# Antibody Fv swaps against phosphocarrier protein HPr

Target, HPr from Mycoplasmatota: MEREFVVTNEQGIHARPATKLVQLANDFSADLDLLYKGSTVDLKSIMGVLSLGVTRGSLVVIRANGEDENEAIKQITKFFQELNN

Starting Fv, numbered sequentially along each chain: VH: DVQLQESGPSLVKPSQTLSLTCSVTGDSITKNNQSWIRKFPGNRLEYMGYVNLDGLSTYNPSLKSRISITRDTSKNQYYLDLNSVTTEDTATYYCANRNSKYWGQGTLVTVSA VL: DIVLTQSPATLSVTPGNSVSLSCRASQSVDYRLHWYQQKSHESPRLLIKYVSSLMSGIPSRFRGRGRGTRFRLSINSVETEDFGMYFCQQREWEPLTFGGGTKLEIK

In silico complex, binder last:
Amino acid sequence: MEREFVVTNEQGIHARPATKLVQLANDFSADLDLLYKGSTVDLKSIMGVLSLGVTRGSLVVIRANGEDENEAIKQITKFFQELNN
Amino acid sequence: DVQLQESGPSLVKPSQTLSLTCSVTGDSITKNNQSWIRKFPGNRLEYMGYVNLDGLSTYNPSLKSRISITRDTSKNQYYLDLNSVTTEDTATYYCANRNSKYWGQGTLVTVSA
Amino acid sequence: DIVLTQSPATLSVTPGNSVSLSCRASQSVDYRLHWYQQKSHESPRLLIKYVSSLMSGIPSRFRGRGRGTRFRLSINSVETEDFGMYFCQQREWEPLTFGGGTKLEIK
Repeated sequence: MEREFVVTNEQGIHARPATKLVQLANDFSADLDLLYKGSTVDLKSIMGVLSLGVTRGSLVVIRANGEDENEAIKQITKFFQELNN
Repeated sequence: DVQLQESGPSLVKPSQTLSLTCSVTGDSITKNNQSWIRKFPGNRLEYMGYVNLDGLSTYNPSLKSRISITRDTSKNQYYLDLNSVTTEDTATYYCANRNSKYWGQGTLVTVSA
Repeated sequence: DIVLTQSPATLSVTPGNSVSLSCRASQSVDYRLHWYQQKSHESPRLLIKYVSSLMSGIPSRFRGRGRGTRFRLSINSVETEDFGMYFCQQREWEPLTFGGGTKLEIK
């Protein structure tokens, strides 16, 4: 399952929101990937997520695969809605 | 199919180091954060800390000068070391993954002279 | 640290009746609150993620609601297998913290 998100937060996915996103990702058993500009990282790795340098206006794709993939995508969607507000 | 099992001593003397092992089968410990949680007499639960899948550890500040959580990925095990224990560290110790889906059975550790 | 206050400490109920357990946070945890059950001689069991999302295999008689600082766990028509301890846990702020628990016991 994949879902696209546009990051409209002024500072992008920097250390504070990256930490929150990784903590959220670690609540799920599903494999979770963050895709950006041809790179793929494990969404559960803080080092991986920070390495992408996702900035304001960026399009990212979240890929979820596992028994709780639907709940994971639901909660990640809420995360981006809150981040972009 | 995923199982966690705590092992280690059931009795530790004050001022010594409490050392526990969590053995994991059915999945790799590198896929998720791995946690230690303890339950005191009187049913109070405390989240002690975790080691993340990058091998970095985060600790409850109340324990940070005394606690170490480490892992050995080749054995699929992770460890708790708690230094300078007192009788107030008497508790049932659980290993669990951070997503809280899988828990060990728990092991009672008594700190007594 | 975020303090979670659960009330009542003990709740006596006749099987078949419904109950509601309270959890109050010392500051907002938004919707990042989980519920656990622990029966005698067992490890804690995750019942509900994110206020209202039931874990697989948890009966629909369990229901959670709330946001911010006030949360409730409801059990409609309590069954004998439901007796035990119930803990809330917040996951918004490090360190993660648990409530003091509510003991659900037979009346």

All structures and effects were predicted computationally, and none was measured by experiment.

## Round 1: heavy L53W + light D30G

Heavy Leu53 rested on target Lys44 and Ser45, and light Asp30 lay near the like-charged target Glu82. Given these swaps, the Fv was predicted to bind far worse than the parent sequence, the best design so far. No reliable pose emerged. Tryptophan may have been too bulky, or glycine may have loosened the light-chain loop.

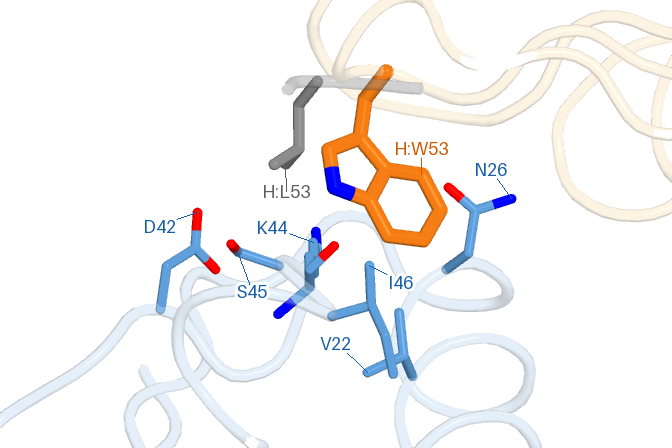
Heavy L53W near target Lys44 and Ser45, with the old side chain gray, the new one orange and target residues blue. In every panel, a dashed line is a polar contact in that particular model; the text counts only contacts that most of the models share.

## Round 2: heavy D54V + light Y50W

Heavy Asp54 hydrogen-bonded to target Ser45 and touched Met47. Light Tyr50 lay against target Leu24, Asp27, Phe28 and Gln75, hydrogen-bonding to Asp27. Checked in silico, the pair looked like a major downgrade. The complex could not be modelled with confidence, perhaps because both hydrogen-bonding groups had been removed.

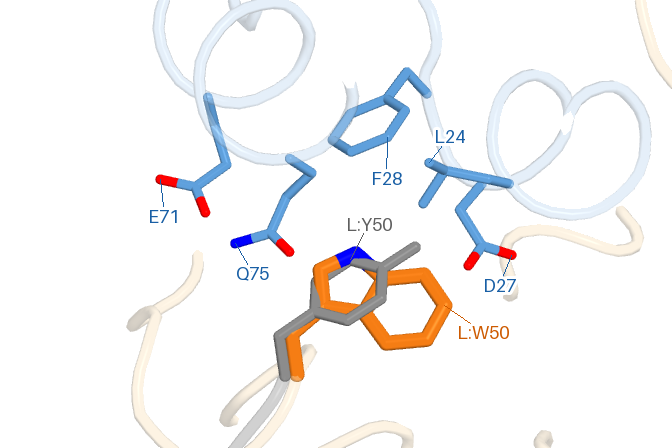
Light Y50W laid onto the earlier pose, beside target Leu24, Asp27, Phe28 and Gln75.

## Round 3: heavy N33H + heavy R98M

Heavy Asn33 sat against target Asn26, while heavy Arg98 grazed target Gln23, Asn26 and Asp27. With these swaps in place, predicted binding was about the same as the parent's. His33 added hydrogen bonds to Asn26, one involving the backbone, and Met98 stayed peripheral. The new bonds may only have repaid the cost of shedding water.

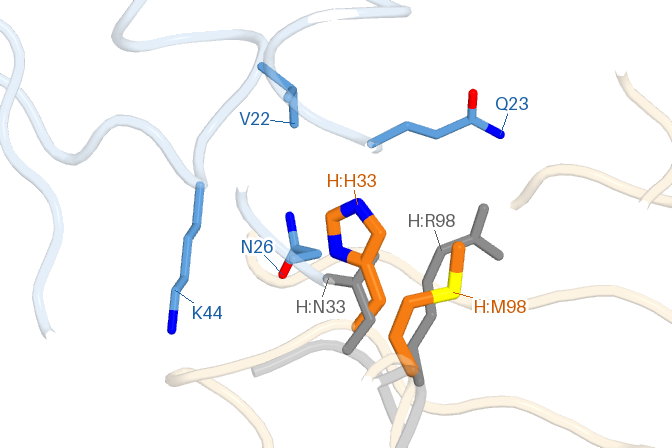
Heavy N33H + R98M near target Gln23 and Asn26.

## Round 4: heavy D54V + light D30K

Heavy Asp54 bonded to target Ser45, and light Asp30 faced target Glu82. An Fv given both swaps was expected to bind much worse. Its placement was uncertain. Lysine should complement Glu82, so suspicion fell on the valine, which cannot hydrogen-bond through its side chain.

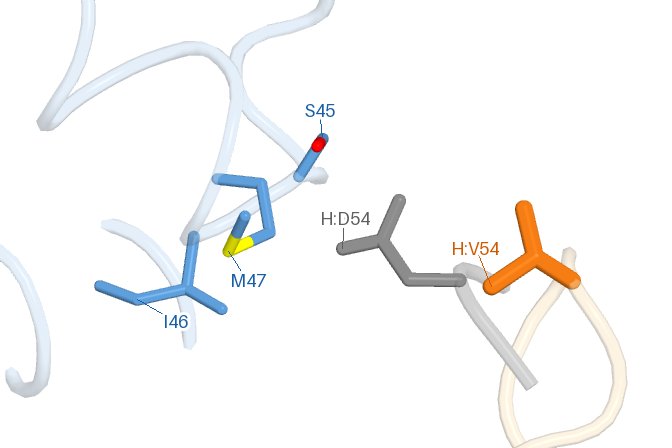
Heavy D54V beside target Ser45, Ile46 and Met47.

## Round 5: heavy N33G + heavy D54V

Heavy Asn33 touched target Asn26, and heavy Asp54 met target Ser45 and Met47. In silico, this looked like a steep downgrade. No dependable pose was found. Val54 had now appeared in three heavy losses, though glycine also left no side chain to cover Asn26.

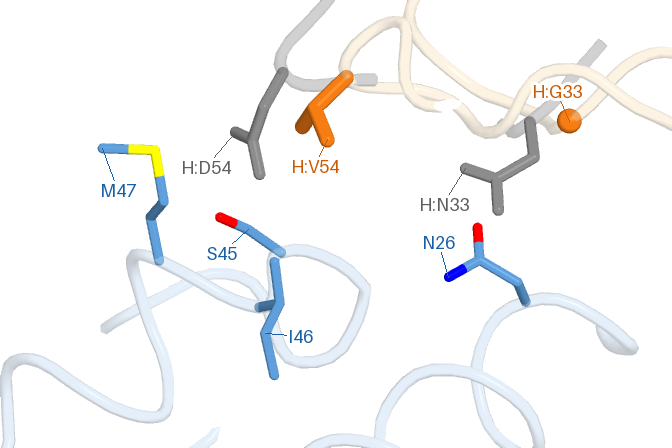
Heavy N33G + D54V with target Asn26, Ser45, Ile46 and Met47.

## Round 6: heavy N32D + heavy K101D

Heavy Asn32 hydrogen-bonded to target Lys44, and heavy Lys101 formed a salt bridge with target Glu67. With both made aspartate, predicted binding was weaker than the parent's. The pose was unresolved, but turning the Glu67 pairing into a repulsion was a plausible cause.

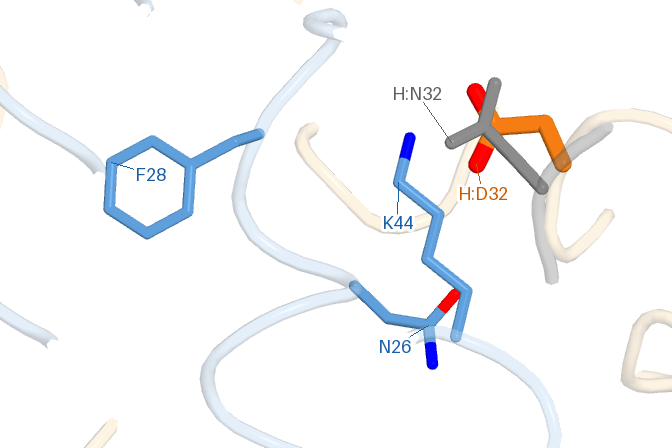
Heavy N32D near target Asn26, Phe28 and Lys44.

## Round 7: heavy N32A + heavy D54T

Heavy Asn32 and Asp54 hydrogen-bonded to target Lys44 and Ser45, respectively. Given these swaps, the Fv was predicted to bind far worse. It found no trustworthy position on the target. Alanine has no polar side chain, and threonine's neutral hydroxyl may have been a poor substitute for a carboxylate.

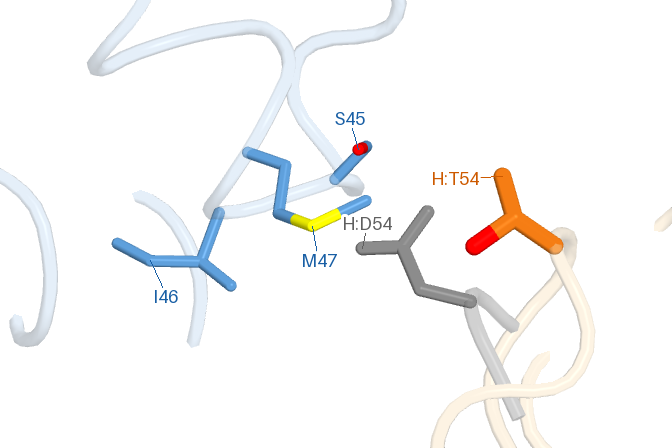
Heavy D54T beside target Ser45, Ile46 and Met47.

## Round 8: heavy L53T + heavy T58Y

Heavy Leu53 leaned on target Lys44 and Ser45, whereas heavy Thr58 had no lasting target contact. The computed result looked like a wash, and the parent was kept.

Thr53 hydrogen-bonded to the Lys44 backbone, and Tyr58 stayed unengaged. Heavy Arg98 reached target Ser29 and Asp31, and light Asp30 no longer crowded Glu82. However, heavy Asn32 lost its bond to Lys44 and heavy Asn99 left target Phe28, so gains and losses may have cancelled.

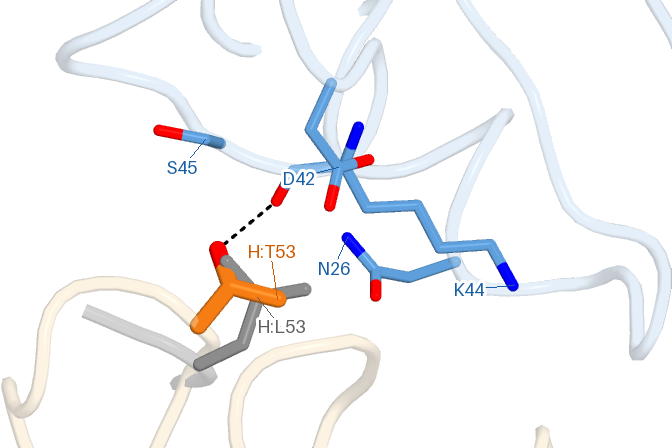
Heavy L53T near target Lys44 and Ser45.

## Round 9: heavy L56N + light E92R

Heavy Leu56 brushed target Met47. Light Glu92 held target Lys20 through a salt bridge and a backbone hydrogen bond. With the swaps in place, modelled binding was far weaker. No clear pose formed, possibly because arginine set a positive charge against Lys20.

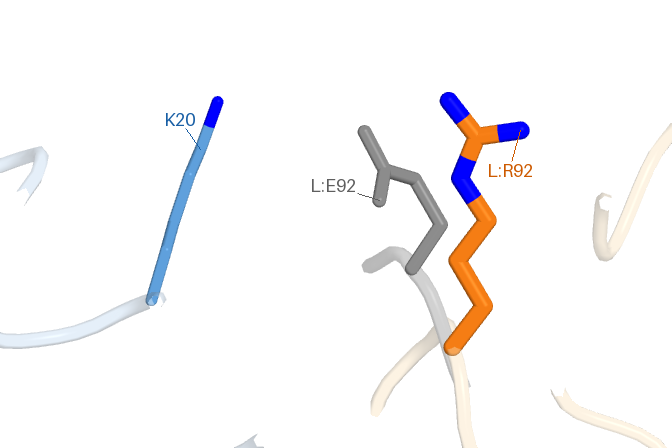
Light E92R beside target Lys20.

## Round 10: heavy N33D + light E94S

Heavy Asn33 contacted target Asn26, and light Glu94 only skimmed target Gln23. An Fv carrying both swaps was expected to bind much worse. Its pose was unreliable. Partly burying a charge at heavy 33 may have been costly, though the serine could also have contributed.

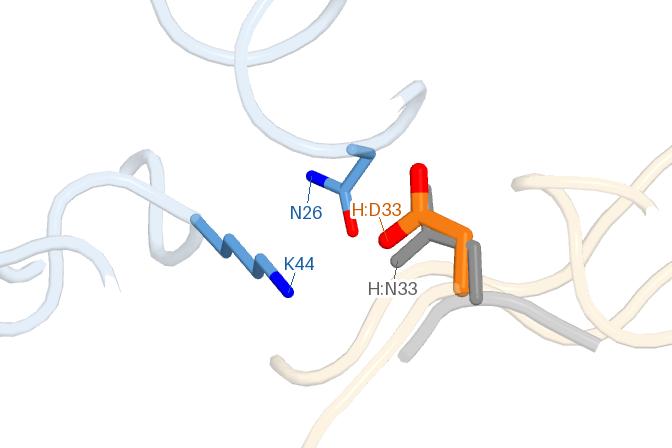
Heavy N33D near target Asn26 and Lys44.

## Round 11: heavy D54S + light Y50S

Heavy Asp54 bonded to target Ser45, and light Tyr50 covered the patch around target Leu24 and Phe28. Checked in silico, two serines looked like a severe downgrade. The binding arrangement was undefined. Serine offers neither a carboxylate nor a broad ring, and either loss could have mattered.

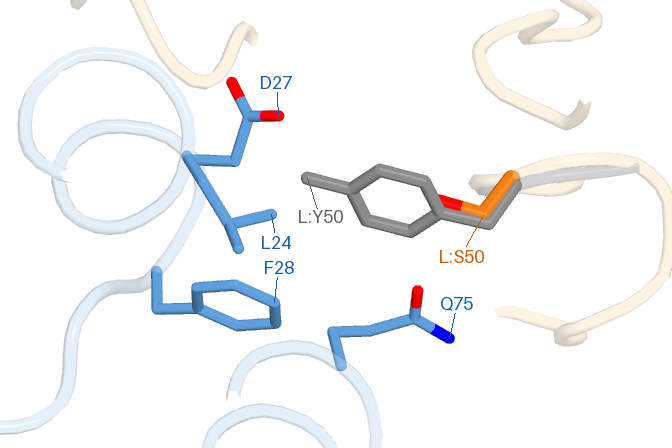
Light Y50S laid onto the earlier pose, beside target Leu24, Asp27, Phe28 and Gln75.

## Round 12: heavy N33D + heavy N52L

Heavy Asn33 lay on target Asn26, and heavy Asn52 made marginal contact with target Ile46. With these swaps, predicted binding was far weaker than the parent's. No convincing complex emerged. A second large loss with Asp33 suggested that the site disfavored negative charge, although Leu52 was not tested separately.

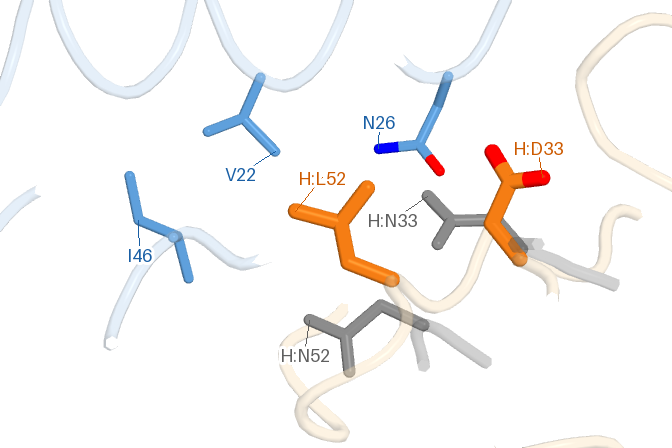
Heavy N33D + N52L with target Val22, Asn26 and Ile46.

## Round 13: heavy L56H + heavy R98K

Heavy Leu56 grazed target Met47, and heavy Arg98 hovered by target Gln23, Asn26 and Asp27. Given these swaps, the Fv was predicted to bind worse.

His56 remained marginal, Lys98 settled against target Ser29, and heavy Asn99 traded its Phe28 contact for a hydrogen bond to the Asp27 backbone. Heavy Asn32 lost its bond to Lys44, and light Glu92 its backbone bond to Lys20. These scattered losses probably outweighed the gains.

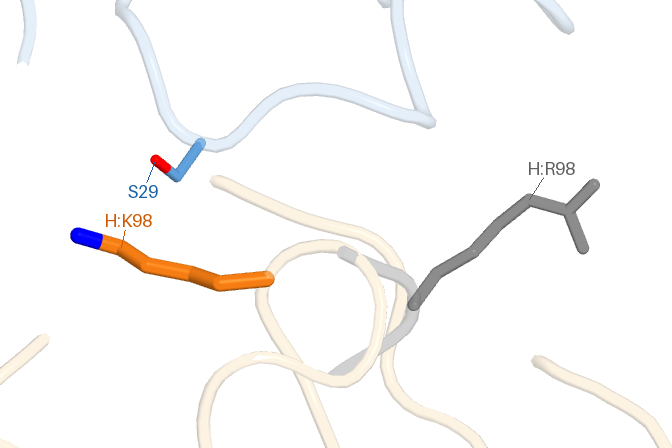
Heavy R98K near target Ser29, with the old binder laid onto the new pose.

## Round 14: heavy N33F + heavy R98Y

Heavy Asn33 met target Asn26, which heavy Arg98 only brushed. In silico, the two aromatics looked like an upgrade, and this became the parent sequence.

Phe33 covered target Val22 and Asn26 and made a backbone hydrogen bond with Asn26. Tyr98 also pressed against Asn26, and heavy Tyr50 gained a hydrogen bond to target Gln23. The rings likely buried more of this helix surface, though their separate contributions were unknown.

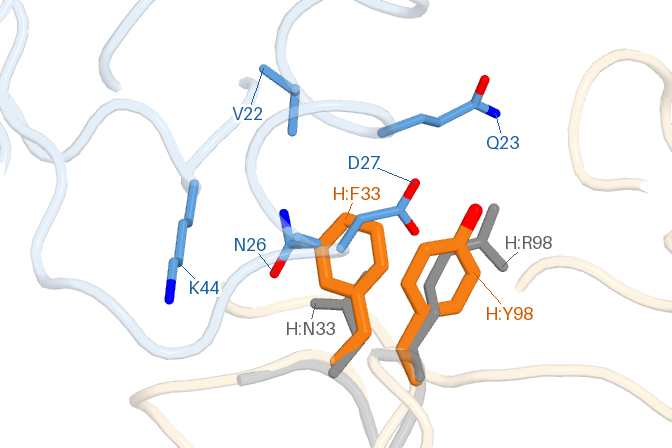
Heavy N33F + R98Y around target Val22, Gln23 and Asn26.

## Round 15: heavy N32E + heavy D54G

In the new parent, heavy Asn32 bonded to target Lys44, while heavy Asp54 bonded to target Ser45 and the backbone of Ile46 and Met47. With both replaced, computed binding was far weaker. The pose could not be pinned down. A carboxylate suits exposed backbone NH groups, so glycine plausibly removed an anchor.

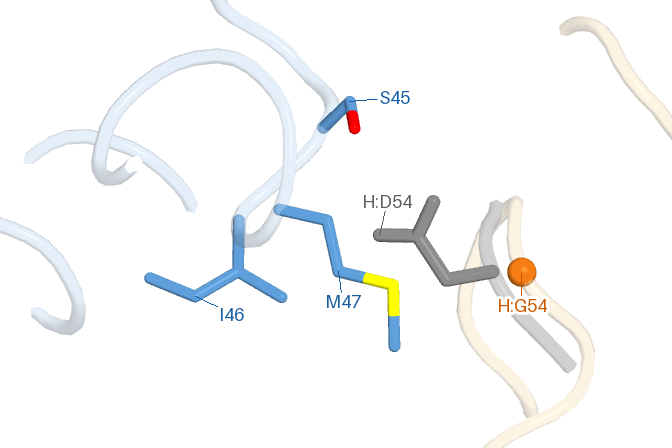
Heavy D54G laid onto the earlier pose, beside target Ser45, Ile46 and Met47.

## Round 16: heavy F33Y + heavy L56T

Heavy Phe33 covered target Val22 and Asn26, and heavy Leu56 just reached target Met47. An Fv given these swaps was expected to bind worse.

Tyr33 hydrogen-bonded to the target's Lys44 backbone but lost Val22 and the backbone bond with Asn26. Thr56 made no stable contact, and heavy Asp54 lost its bond to the Met47 backbone. The added hydroxyl may have drawn the ring off its nonpolar contact.

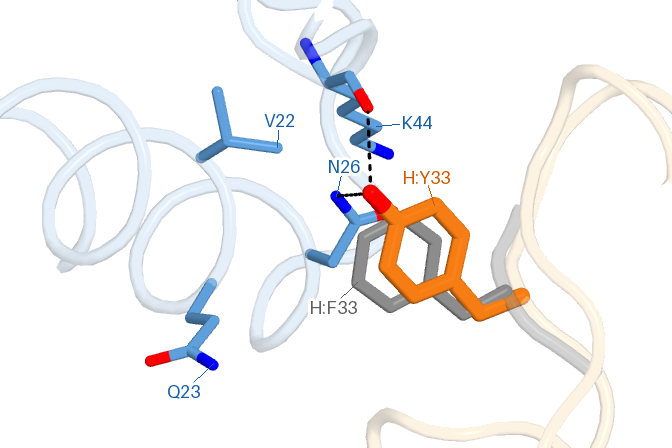
Heavy F33Y among target Val22, Asn26 and Lys44.

## Round 17: heavy K31R + light R91K

Heavy Lys31 grazed target Lys44, and light Arg91 formed a salt bridge with target Asp27. Checked in silico, the pair looked like an upgrade and was carried forward as the parent sequence.

Heavy Arg31 formed a new salt bridge with target Asp31, while light Lys91 preserved the one with Asp27. The added charge pair was the likelier source of the gain, though neither swap was tested alone.

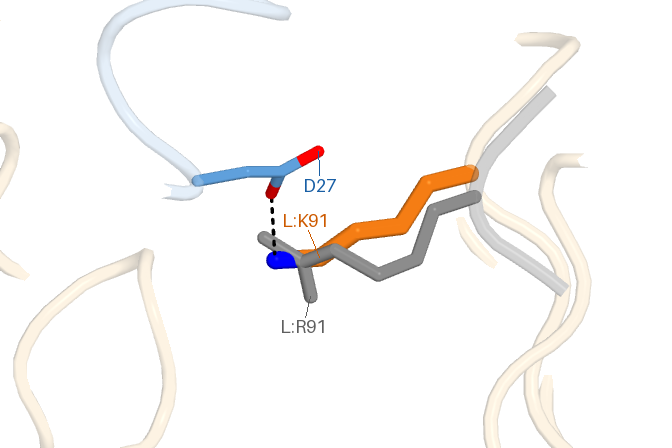
Light R91K beside target Asp27.

## Round 18: heavy N32G + heavy L53T

By now heavy Asn32 only skimmed target Asn26, Phe28 and Lys44, while heavy Leu53 still rested on Lys44 and Ser45. With these swaps in place, predicted binding was stronger than the parent's, and both were kept.

Thr53 again hydrogen-bonded to the Lys44 backbone, and Gly32 merely brushed Asn26. L53T had been part of a wash in round 8, so the gain may have depended on glycine or on the swaps adopted since.

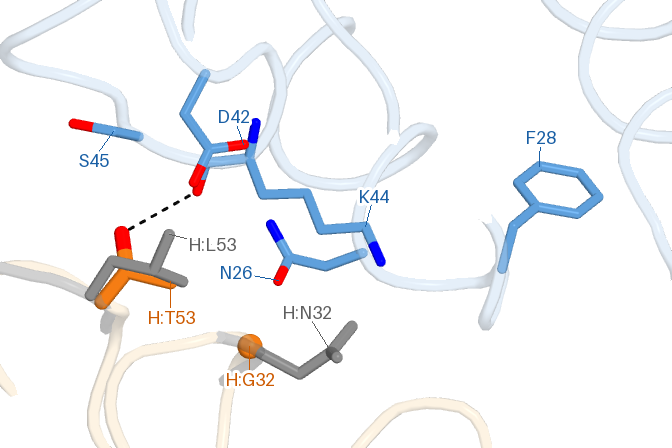
Heavy N32G + L53T near target Asn26, Lys44 and Ser45.

## Final design

The best design carried heavy K31R + N32G + N33F + L53T + R98Y and light R91K. It was predicted to bind far better than the starting Fv, with a confidently modelled interface.

Final sequence: VH: DVQLQESGPSLVKPSQTLSLTCSVTGDSITRGFQSWIRKFPGNRLEYMGYVNTDGLSTYNPSLKSRISITRDTSKNQYYLDLNSVTTEDTATYYCANYNSKYWGQGTLVTVSA VL: DIVLTQSPATLSVTPGNSVSLSCRASQSVDYRLHWYQQKSHESPRLLIKYVSSLMSGIPSRFRGRGRGTRFRLSINSVETEDFGMYFCQQKEWEPLTFGGGTKLEIK

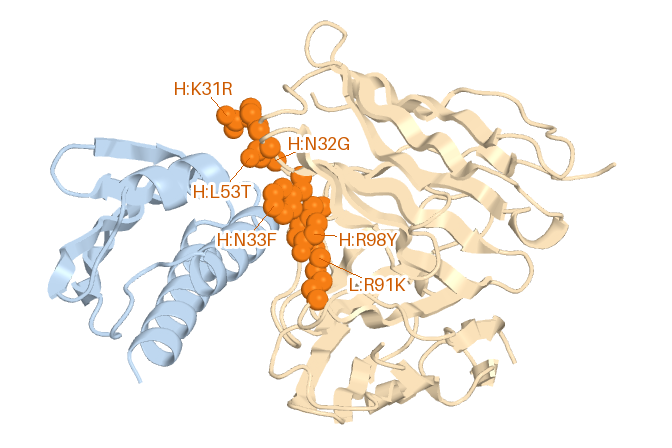
The final complex, with the target pale blue, the binder pale orange and side chains that differ from the start as orange spheres.

## What HPr wants from a binder

The predictions favored aromatic cover over the target helix: heavy Phe33 on Val22, Gln23 and Asn26, heavy Tyr98 on Asn26, and light Tyr50 across Leu24, Asp27, Phe28 and Gln75. At the target's Lys44 to Met47 stretch they favored compact hydrogen-bonding side chains, heavy Thr53 and especially heavy Asp54. Every variant that replaced Asp54 fared far worse, although each also carried a second swap.

The favored design met target acids with basic residues: heavy Arg31 to Asp31, heavy Lys101 to Glu67, light Lys49 to Asp68 and light Lys91 to Asp27. Light Glu92 kept a backbone hydrogen bond with target Lys20. Light Asp30 remained near target Glu82, and the paired swaps left open whether relieving that repulsion would help.

With the same caveat about pairing, the predictions argued against reversing the charge at heavy 101 or light 92, replacing light Tyr50, placing tryptophan at heavy 53, or putting aspartate, glycine or tyrosine at heavy 33.